# Mutating a minibinder against acyl carrier protein

The target is bacterial acyl carrier protein: MSQPDTAAAAIADQLATFIQDSLLLGKPTDVRGLTSFLEAGIIDSTGVLELVQFIEETWDCKVADEDMVPDNLDSLPRLVAFIQKKKAG

The starting minibinder: SSAIEELIEELKEYIWGGYRILADLMREPDSPEIRERLRRFREKMERLVSGHPGGEEDPDVRSMLRLLDEIERRPDREKSEEAIRIMDRILAR

Co-folded model of the target and the binder:
């Protein structure tokens, strides 16, 4: 049986890998430690679209235009919480 | 902080959805559904700006609103790319 904290850790690992490999392209940035992707300057217009596409494809969920806000997307903990909410609903 | 700075912080809250709408519209310029998404986004931006007297005098805000209106009436790739660049400037402020 899955455990909630194990599922959250798996989501976090997949997101961190994607952001590091696909958006940062190997730059030495501690994605897990950032409190805001926007303030850290690691995500731009192209990056947010790629991130949302990755989320929709990986977890088979729909991200509405209205969901695309910093409270949902602007850090790894916020992304994990957002994805878990989408999977539960 | 100034009324403009407060407006900019509010715009930054909602701008990310606009990126996807414009990208989708450039891919499917004849889509009524995507045009409706753009209309709702433009109206949201206009309501935020109207809540901050003088905000429409900021050059980035004025240009963004003008371009969103023009793109809604007649989708245009170059104007959409320009709007995205302006939105990037707003996010960086």
């Amino acid at each position: 049986m899955s455990q909630p904290d194990t599922a959250a850790a798996a989501i976090a690992d997949q997101l961190a890998t994607f952001i590091q490999d696909s958006l940062l392209l190997g730059k030495p940035t501690d994605v897990r430690g950032l409190t805001s992707f926007l303030e850290a300057g690691i995500i731009d217009s192209t990056g947010v679209l790629e991130l949302v596409q990755f989320i929709e494809e990986t977890w088979d969920c729909k991200v509405a235009d209205e969901d695309m806000v910093p409270d949902n997307l602007d850090s790894l903990p916020r992304l994990v919480a957002f994805i878990q909410k989408k999977k539960a609903g | 902080s100034s009324a403009i700075e407060e407006l900019i912080e509010e715009l930054k809250e909602y701008i990310w959805g606009g990126y996807r709408i414009l990208a989708d519209l450039m891919r499917e310029p004849d889509s009524p559904e995507i045009r409706e998404r753009l209309r709702r986004f433009r109206e949201k931006m206009e309501r935020l700006v109207s809540g901050h007297p003088g905000g429409e005098e900021d050059p980035d805000v004025r240009s963004m609103l003008r371009l969103l209106d023009e793109i809604e009436r007649r989708p245009d790739r170059e104007k959409s790319e320009e709007a995205i660049r302006i939105m990037d400037r707003i996010l960086a402020r």

Every structure and outcome here reflects how a prediction model saw the interface, and none was measured in a lab.

1. The first variant put leucine in place of the binder's Gly17 and methionine in place of Arg37. Predicted binding was much weaker than for the starting sequence, which remained the working design. Leucine pressed against the target's Asp65 and Met68, which glycine had only grazed, while methionine gave up arginine's salt bridge to Asp65. The binder's Trp16 reached the target's Leu38 but lost Met68, Val69 and Pro70. Crowding and the missing charge may both have contributed.

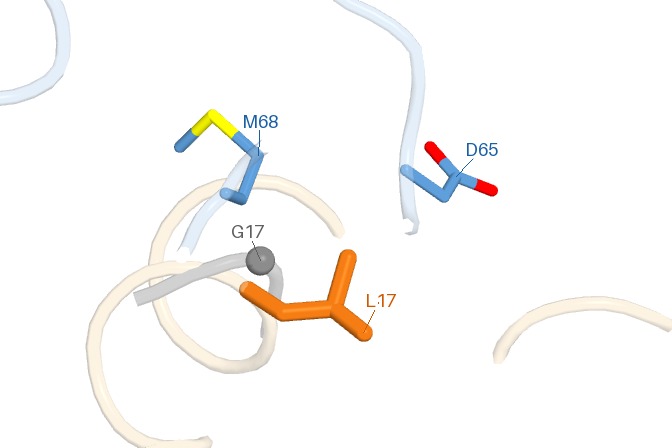
Leucine in place of Gly17 beside the target's Asp65 and Met68, with the old side chain gray, the new one orange and target residues blue. Each close-up shows one of several predicted models, with close polar atoms joined by dashes; some don't hold up in repeat predictions, and the text doesn't count them.

2. With methionine in place of Tyr19 and asparagine in place of Arg37, predicted affinity fell sharply. Methionine kept tyrosine's contact with the target's Ser45, but the short, neutral asparagine could not replace the salt bridge to Asp65. The binder's Leu91 also left the target's Leu38. New hydrogen bonds from the binder's Asp88 to Ser45 evidently did not compensate.

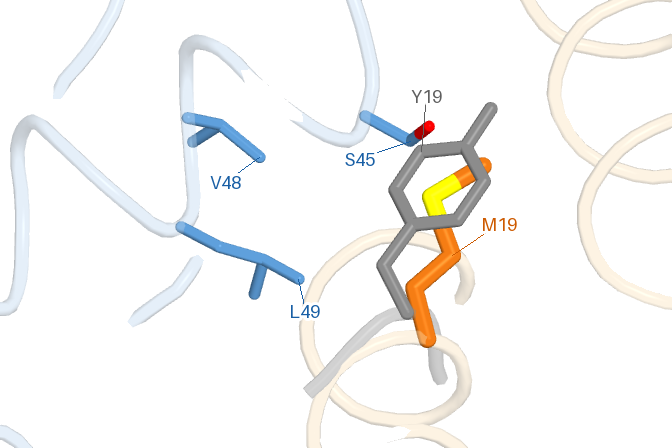
Methionine in place of Tyr19, with the target's Ser45, Val48 and Leu49.

3. Glutamine in place of Glu13, together with glutamate in place of Asp24, left predicted binding essentially unchanged. Glutamine removed a negative charge near the target's Asp71 and rested against Pro70, while position 24 had no lasting contact with the target in either form. Relieving the repulsion might have been expected to help, but no benefit showed, and neither mutation was kept.

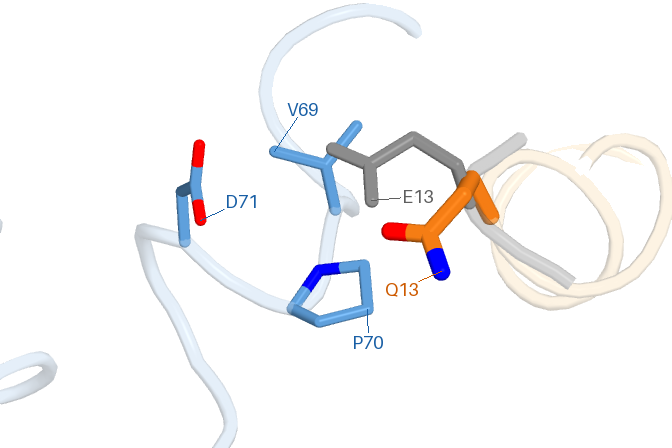
Glutamine in place of Glu13, with the target's Val69, Pro70 and Asp71.

4. This variant carried methionine in place of Arg20 and asparagine in place of Asp88. It was predicted to bind far more weakly. Arg20, on the binder's first helix, had lain against the target's Leu49 and Met68, formed salt bridges with Glu56 and Asp65, and hydrogen bonded to the backbone of Val63. Methionine preserved the greasy contacts but none of the polar bonds. Position 88 only brushed Ser45 either way, so losing arginine was the likelier cause.

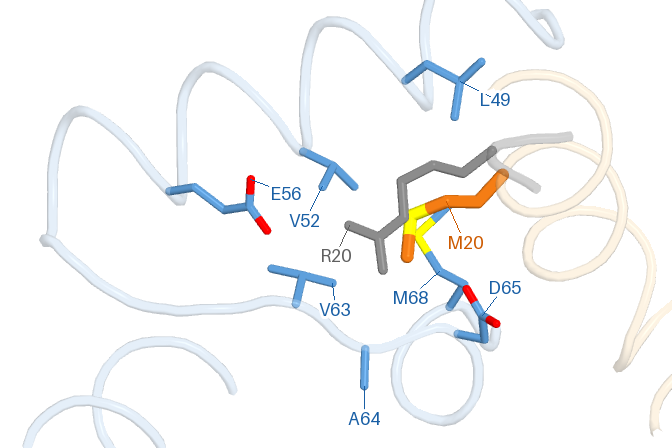
Methionine in place of Arg20, with the target's Leu49, Val52, Glu56, Val63, Ala64, Asp65 and Met68.

5. Serine in place of Gly17 and phenylalanine in place of Ile21 reduced predicted binding. Serine, like glycine, hardly reached the target's Asp65 and Met68, and phenylalanine leaned on Asp65 as isoleucine had. The binder's Tyr19 even gained a contact with Val48, and its Arg20 a hydrogen bond to the backbone of Ala64. The contacts do not explain the decline.

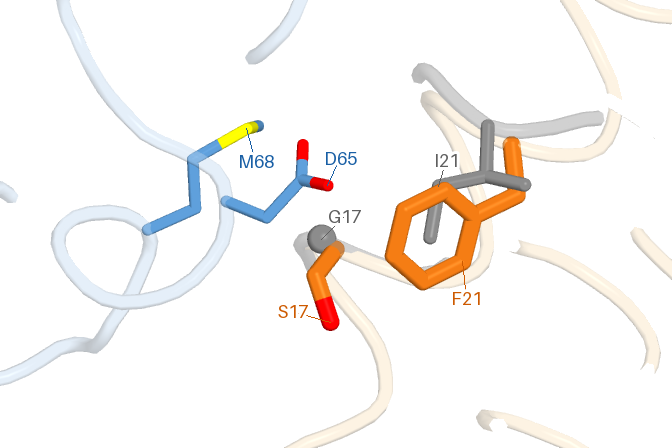
Serine in place of Gly17 and phenylalanine in place of Ile21, with the target's Asp65 and Met68.

6. Predicted affinity also fell with proline in place of Glu13 and methionine in place of Ile21. Proline removed the charge near the target's Asp71 but only skimmed Met68, Val69 and Pro70, and methionine kept the contact with Asp65. Proline cannot donate a backbone hydrogen bond, so it may have strained the first helix, which holds most of the binder's interface residues.

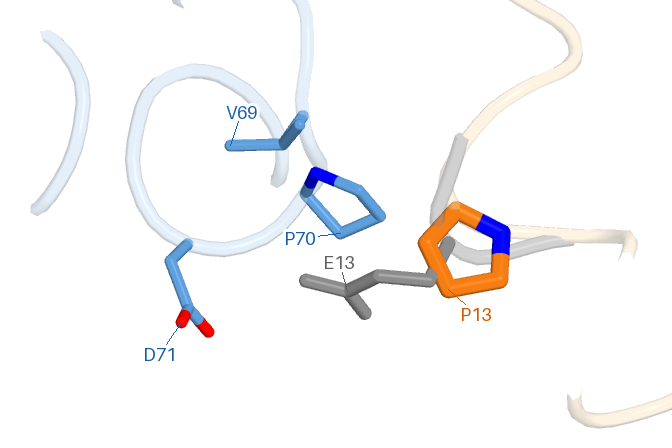
Proline in place of Glu13, with the target's Val69, Pro70 and Asp71.

7. Next came threonine in place of Tyr19, glutamate in place of Arg20 and phenylalanine in place of Asp88. Predicted binding was greatly reduced. The model could not place the binder reliably, so the new contacts are unknown. Charge reversal at position 20 is a plausible culprit, since glutamate would repel the target's Glu56 and Asp65, which arginine had attracted.

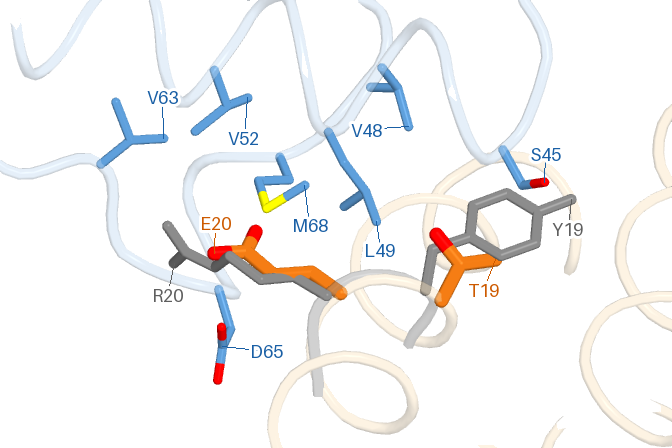
Glutamate in place of Arg20 and threonine in place of Tyr19, overlaid on the earlier design's pose, with the target's Ser45, Val48, Leu49, Val52, Val63, Asp65 and Met68.

8. With phenylalanine in place of Lys12 and lysine in place of Tyr19, the binder was predicted to bind more weakly. Position 12 stayed at the fringe of the target's Leu38 and Pro70, and Lys19 still met Ser45. The binder's Trp16 traded Asp74 for Leu38, which Leu91 no longer touched. A charged lysine may be poorly suited to a spot beside the target's nonpolar Val48 and Leu49.

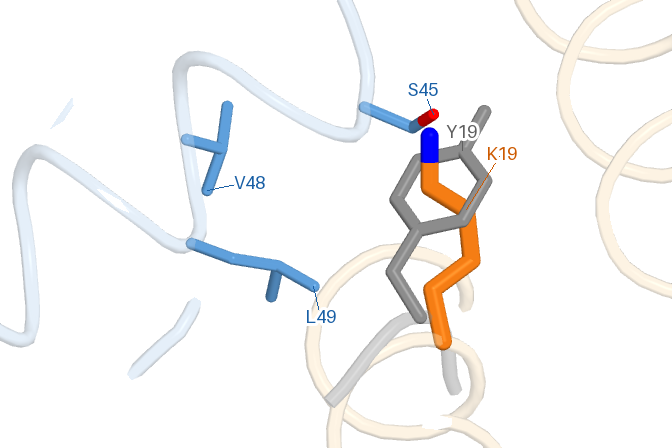
Lysine in place of Tyr19, with the target's Ser45, Val48 and Leu49.

9. Glycine in place of Arg20, paired with leucine in place of Ala23, made predicted binding much weaker. Glycine lost arginine's salt bridges and its hydrogen bond to the target's backbone, leaving only a faint touch on Leu49. The binder's Leu23 and Tyr19 both settled against Leu49, but extra nonpolar contact apparently could not stand in for those polar bonds.

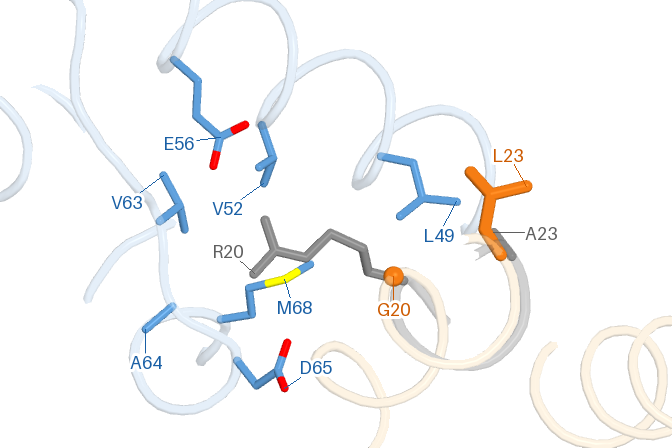
Glycine in place of Arg20 and leucine in place of Ala23, with the target's Leu49, Val52, Glu56, Val63, Ala64, Asp65 and Met68.

10. The next variant had tyrosine in place of Trp16 and leucine in place of Ile21, and its predicted affinity fell. Tyrosine kept the target's Val48, Met68 and Leu73 but lost Val69, Pro70 and Asp74. Leucine no longer held isoleucine's contact with Asp65. Either loss could have mattered, as could bringing a polar hydroxyl to a largely hydrophobic patch.

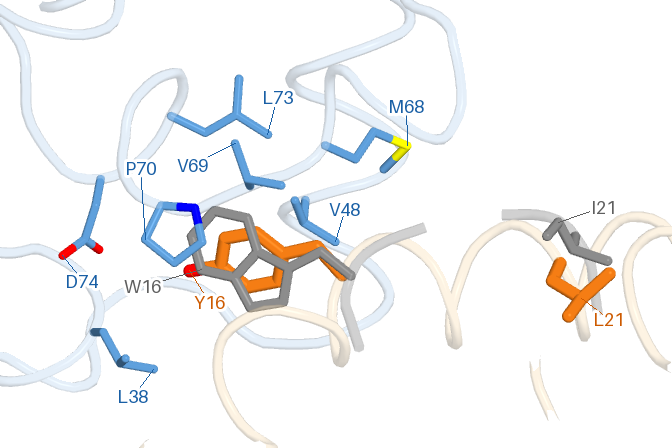
Tyrosine in place of Trp16 and leucine in place of Ile21, with the target's Leu38, Val48, Met68, Val69, Pro70, Leu73 and Asp74.

11. Valine in place of Glu13 and tyrosine in place of Gly17 brought a large drop in predicted affinity. Valine made only glancing contact with the target's Met68, Val69 and Pro70. Tyrosine pushed against Asp65, Glu66 and Met68, and the binder's Trp16 lost Val69. As in the first variant, a bulky residue at position 17 coincided with a disturbed Trp16, suggesting that space there was limited.

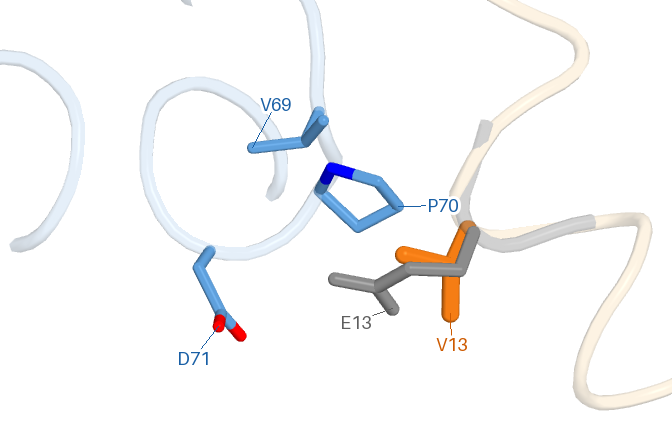
Valine in place of Glu13, with the target's Val69, Pro70 and Asp71.

12. This variant combined tyrosine in place of Ile21, asparagine in place of Arg37 and isoleucine in place of Leu91. Predicted binding was far weaker, and the arrangement of the complex became too uncertain to read. Ile21 and Arg37 had both met the target's Asp65, while Leu91 had touched Leu38. Removing the salt bridge probably hurt, though its share cannot be separated.

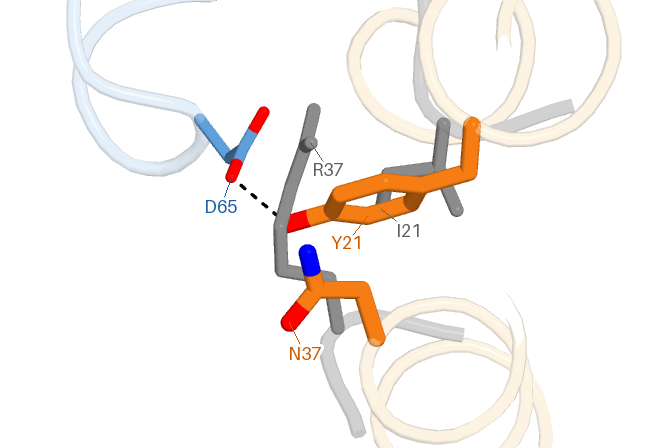
Tyrosine in place of Ile21 and asparagine in place of Arg37, with the target's Asp65.

13. With glutamine in place of Glu13 and phenylalanine in place of Trp16, predicted binding was stronger. Glutamine again exchanged the repulsion from the target's Asp71 for contact with Pro70. Phenylalanine lost Val69, Pro70 and Asp74, but kept Val48, Met68 and Leu73 and added Leu38. Since glutamine had brought no evident gain in variant 3, the compact, wholly nonpolar ring was the likelier contributor, though it was never tested alone. This became the working design.

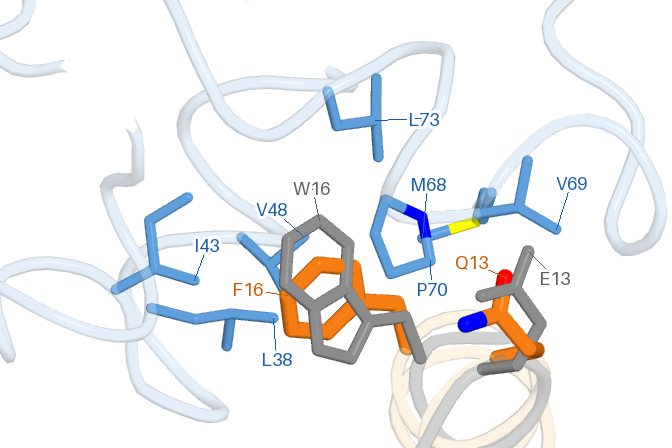
Phenylalanine in place of Trp16 and glutamine in place of Glu13, with the target's Leu38, Ile43, Val48, Met68, Val69, Pro70 and Leu73.

14. The working design then received phenylalanine in place of Arg37, histidine in place of Asp88 and isoleucine in place of Leu91. Predicted affinity fell steeply, and no dependable model of the complex emerged. Phenylalanine cannot form a salt bridge with the target's Asp65. The other mutations altered the binder's fourth helix where it faced Ser45 and Leu38, and may have added to the loss.

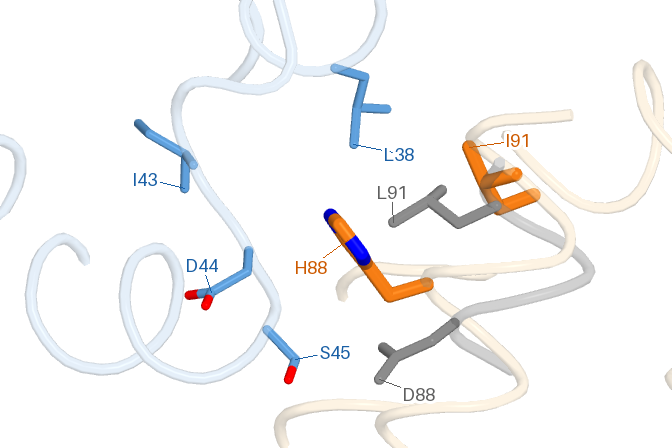
Histidine in place of Asp88 and isoleucine in place of Leu91, with the target's Leu38, Ile43, Asp44 and Ser45.

15. A variant with alanine in place of Gly17, phenylalanine in place of Tyr19 and isoleucine in place of Lys44 was predicted to bind more tightly. Alanine, small and favorable in helices, rested against the target's Asp65. Phe19 kept Ser45 and added Val48 and Leu49, suitable partners for a ring without a hydroxyl. The binder's position 44 stayed off the interface. Elsewhere, Phe16 gained the target's Pro70, and Asp88 hydrogen bonded to Ser45. No single mutation can take the credit, and all were carried into the working design.

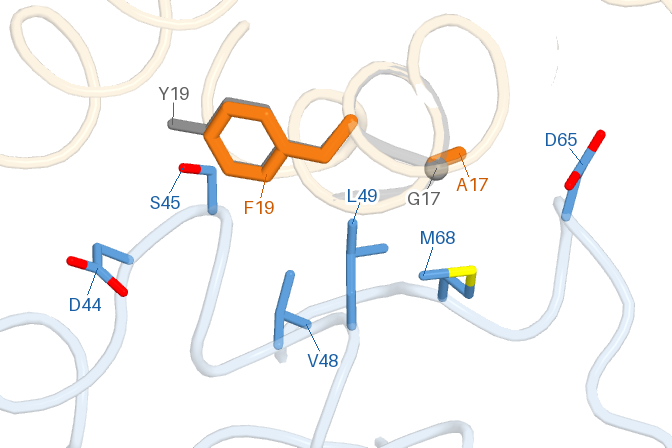
Phenylalanine in place of Tyr19 and alanine in place of Gly17, with the target's Asp44, Ser45, Val48, Leu49, Asp65 and Met68.

16. Glycine in place of Lys12, tyrosine in place of Phe19 and phenylalanine in place of Arg37 greatly reduced predicted binding. The binder's position on the target was left in doubt. Tyrosine had been tolerated at position 19 before, so the missing salt bridge to the target's Asp65, or a helix loosened by glycine, seems a likelier explanation. The working design stood.

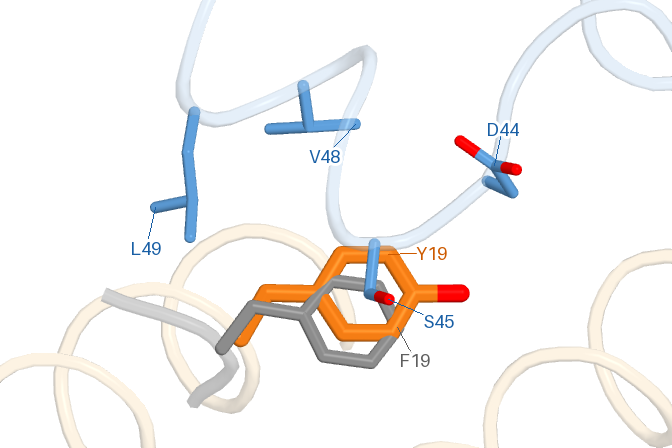
Tyrosine in place of Phe19, with the target's Asp44, Ser45, Val48 and Leu49.

Variant 15 was the best overall, with a confidently modelled interface and predicted binding much stronger than at the start. It carried Gln13, Phe16, Ala17, Phe19 and Ile44.

Its sequence: SSAIEELIEELKQYIFAGFRILADLMREPDSPEIRERLRRFREIMERLVSGHPGGEEDPDVRSMLRLLDEIERRPDREKSEEAIRIMDRILAR

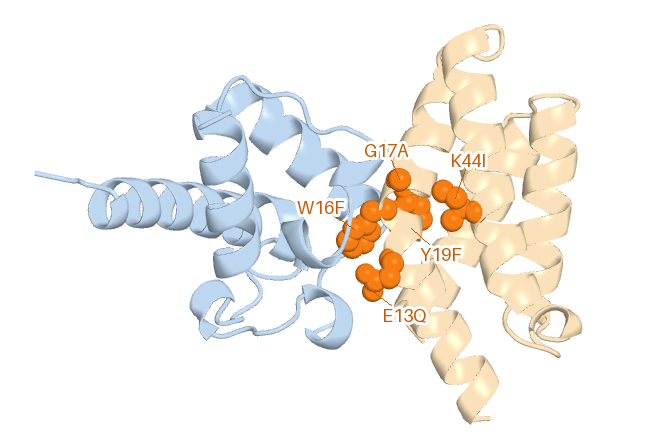
The final complex, with the target pale blue, the binder pale orange and the side chains that differ from the start as orange spheres.

For this target, the predictions favor nonpolar rings alongside positive charges. Phenylalanine at binder position 16 covers the target's Leu38, Ile43, Val48, Met68, Val69, Pro70 and Leu73, and another at 19 meets Ser45, Val48 and Leu49. Arginine at 20 pairs with the target's Glu56 and Asp65 and bonds to the Val63 backbone, while arginine at 37 also engages Asp65. Every variant lacking either arginine had much weaker predicted binding, although each carried other mutations too.

Around that core, the predictions favor a small alanine at 17 and isoleucine at 21 against the target's Asp65, and leucine at 91 against Leu38, with glutamine at 13 fitting beside Pro70. Aspartate at 88 can hydrogen bond to Ser45, but it sits near the target's like-charged Asp44, and those bonds also appeared in variants predicted to bind poorly. The changes to avoid appear to be bulk at 17, proline at 13, lysine at 19 and, above all, loss of either arginine.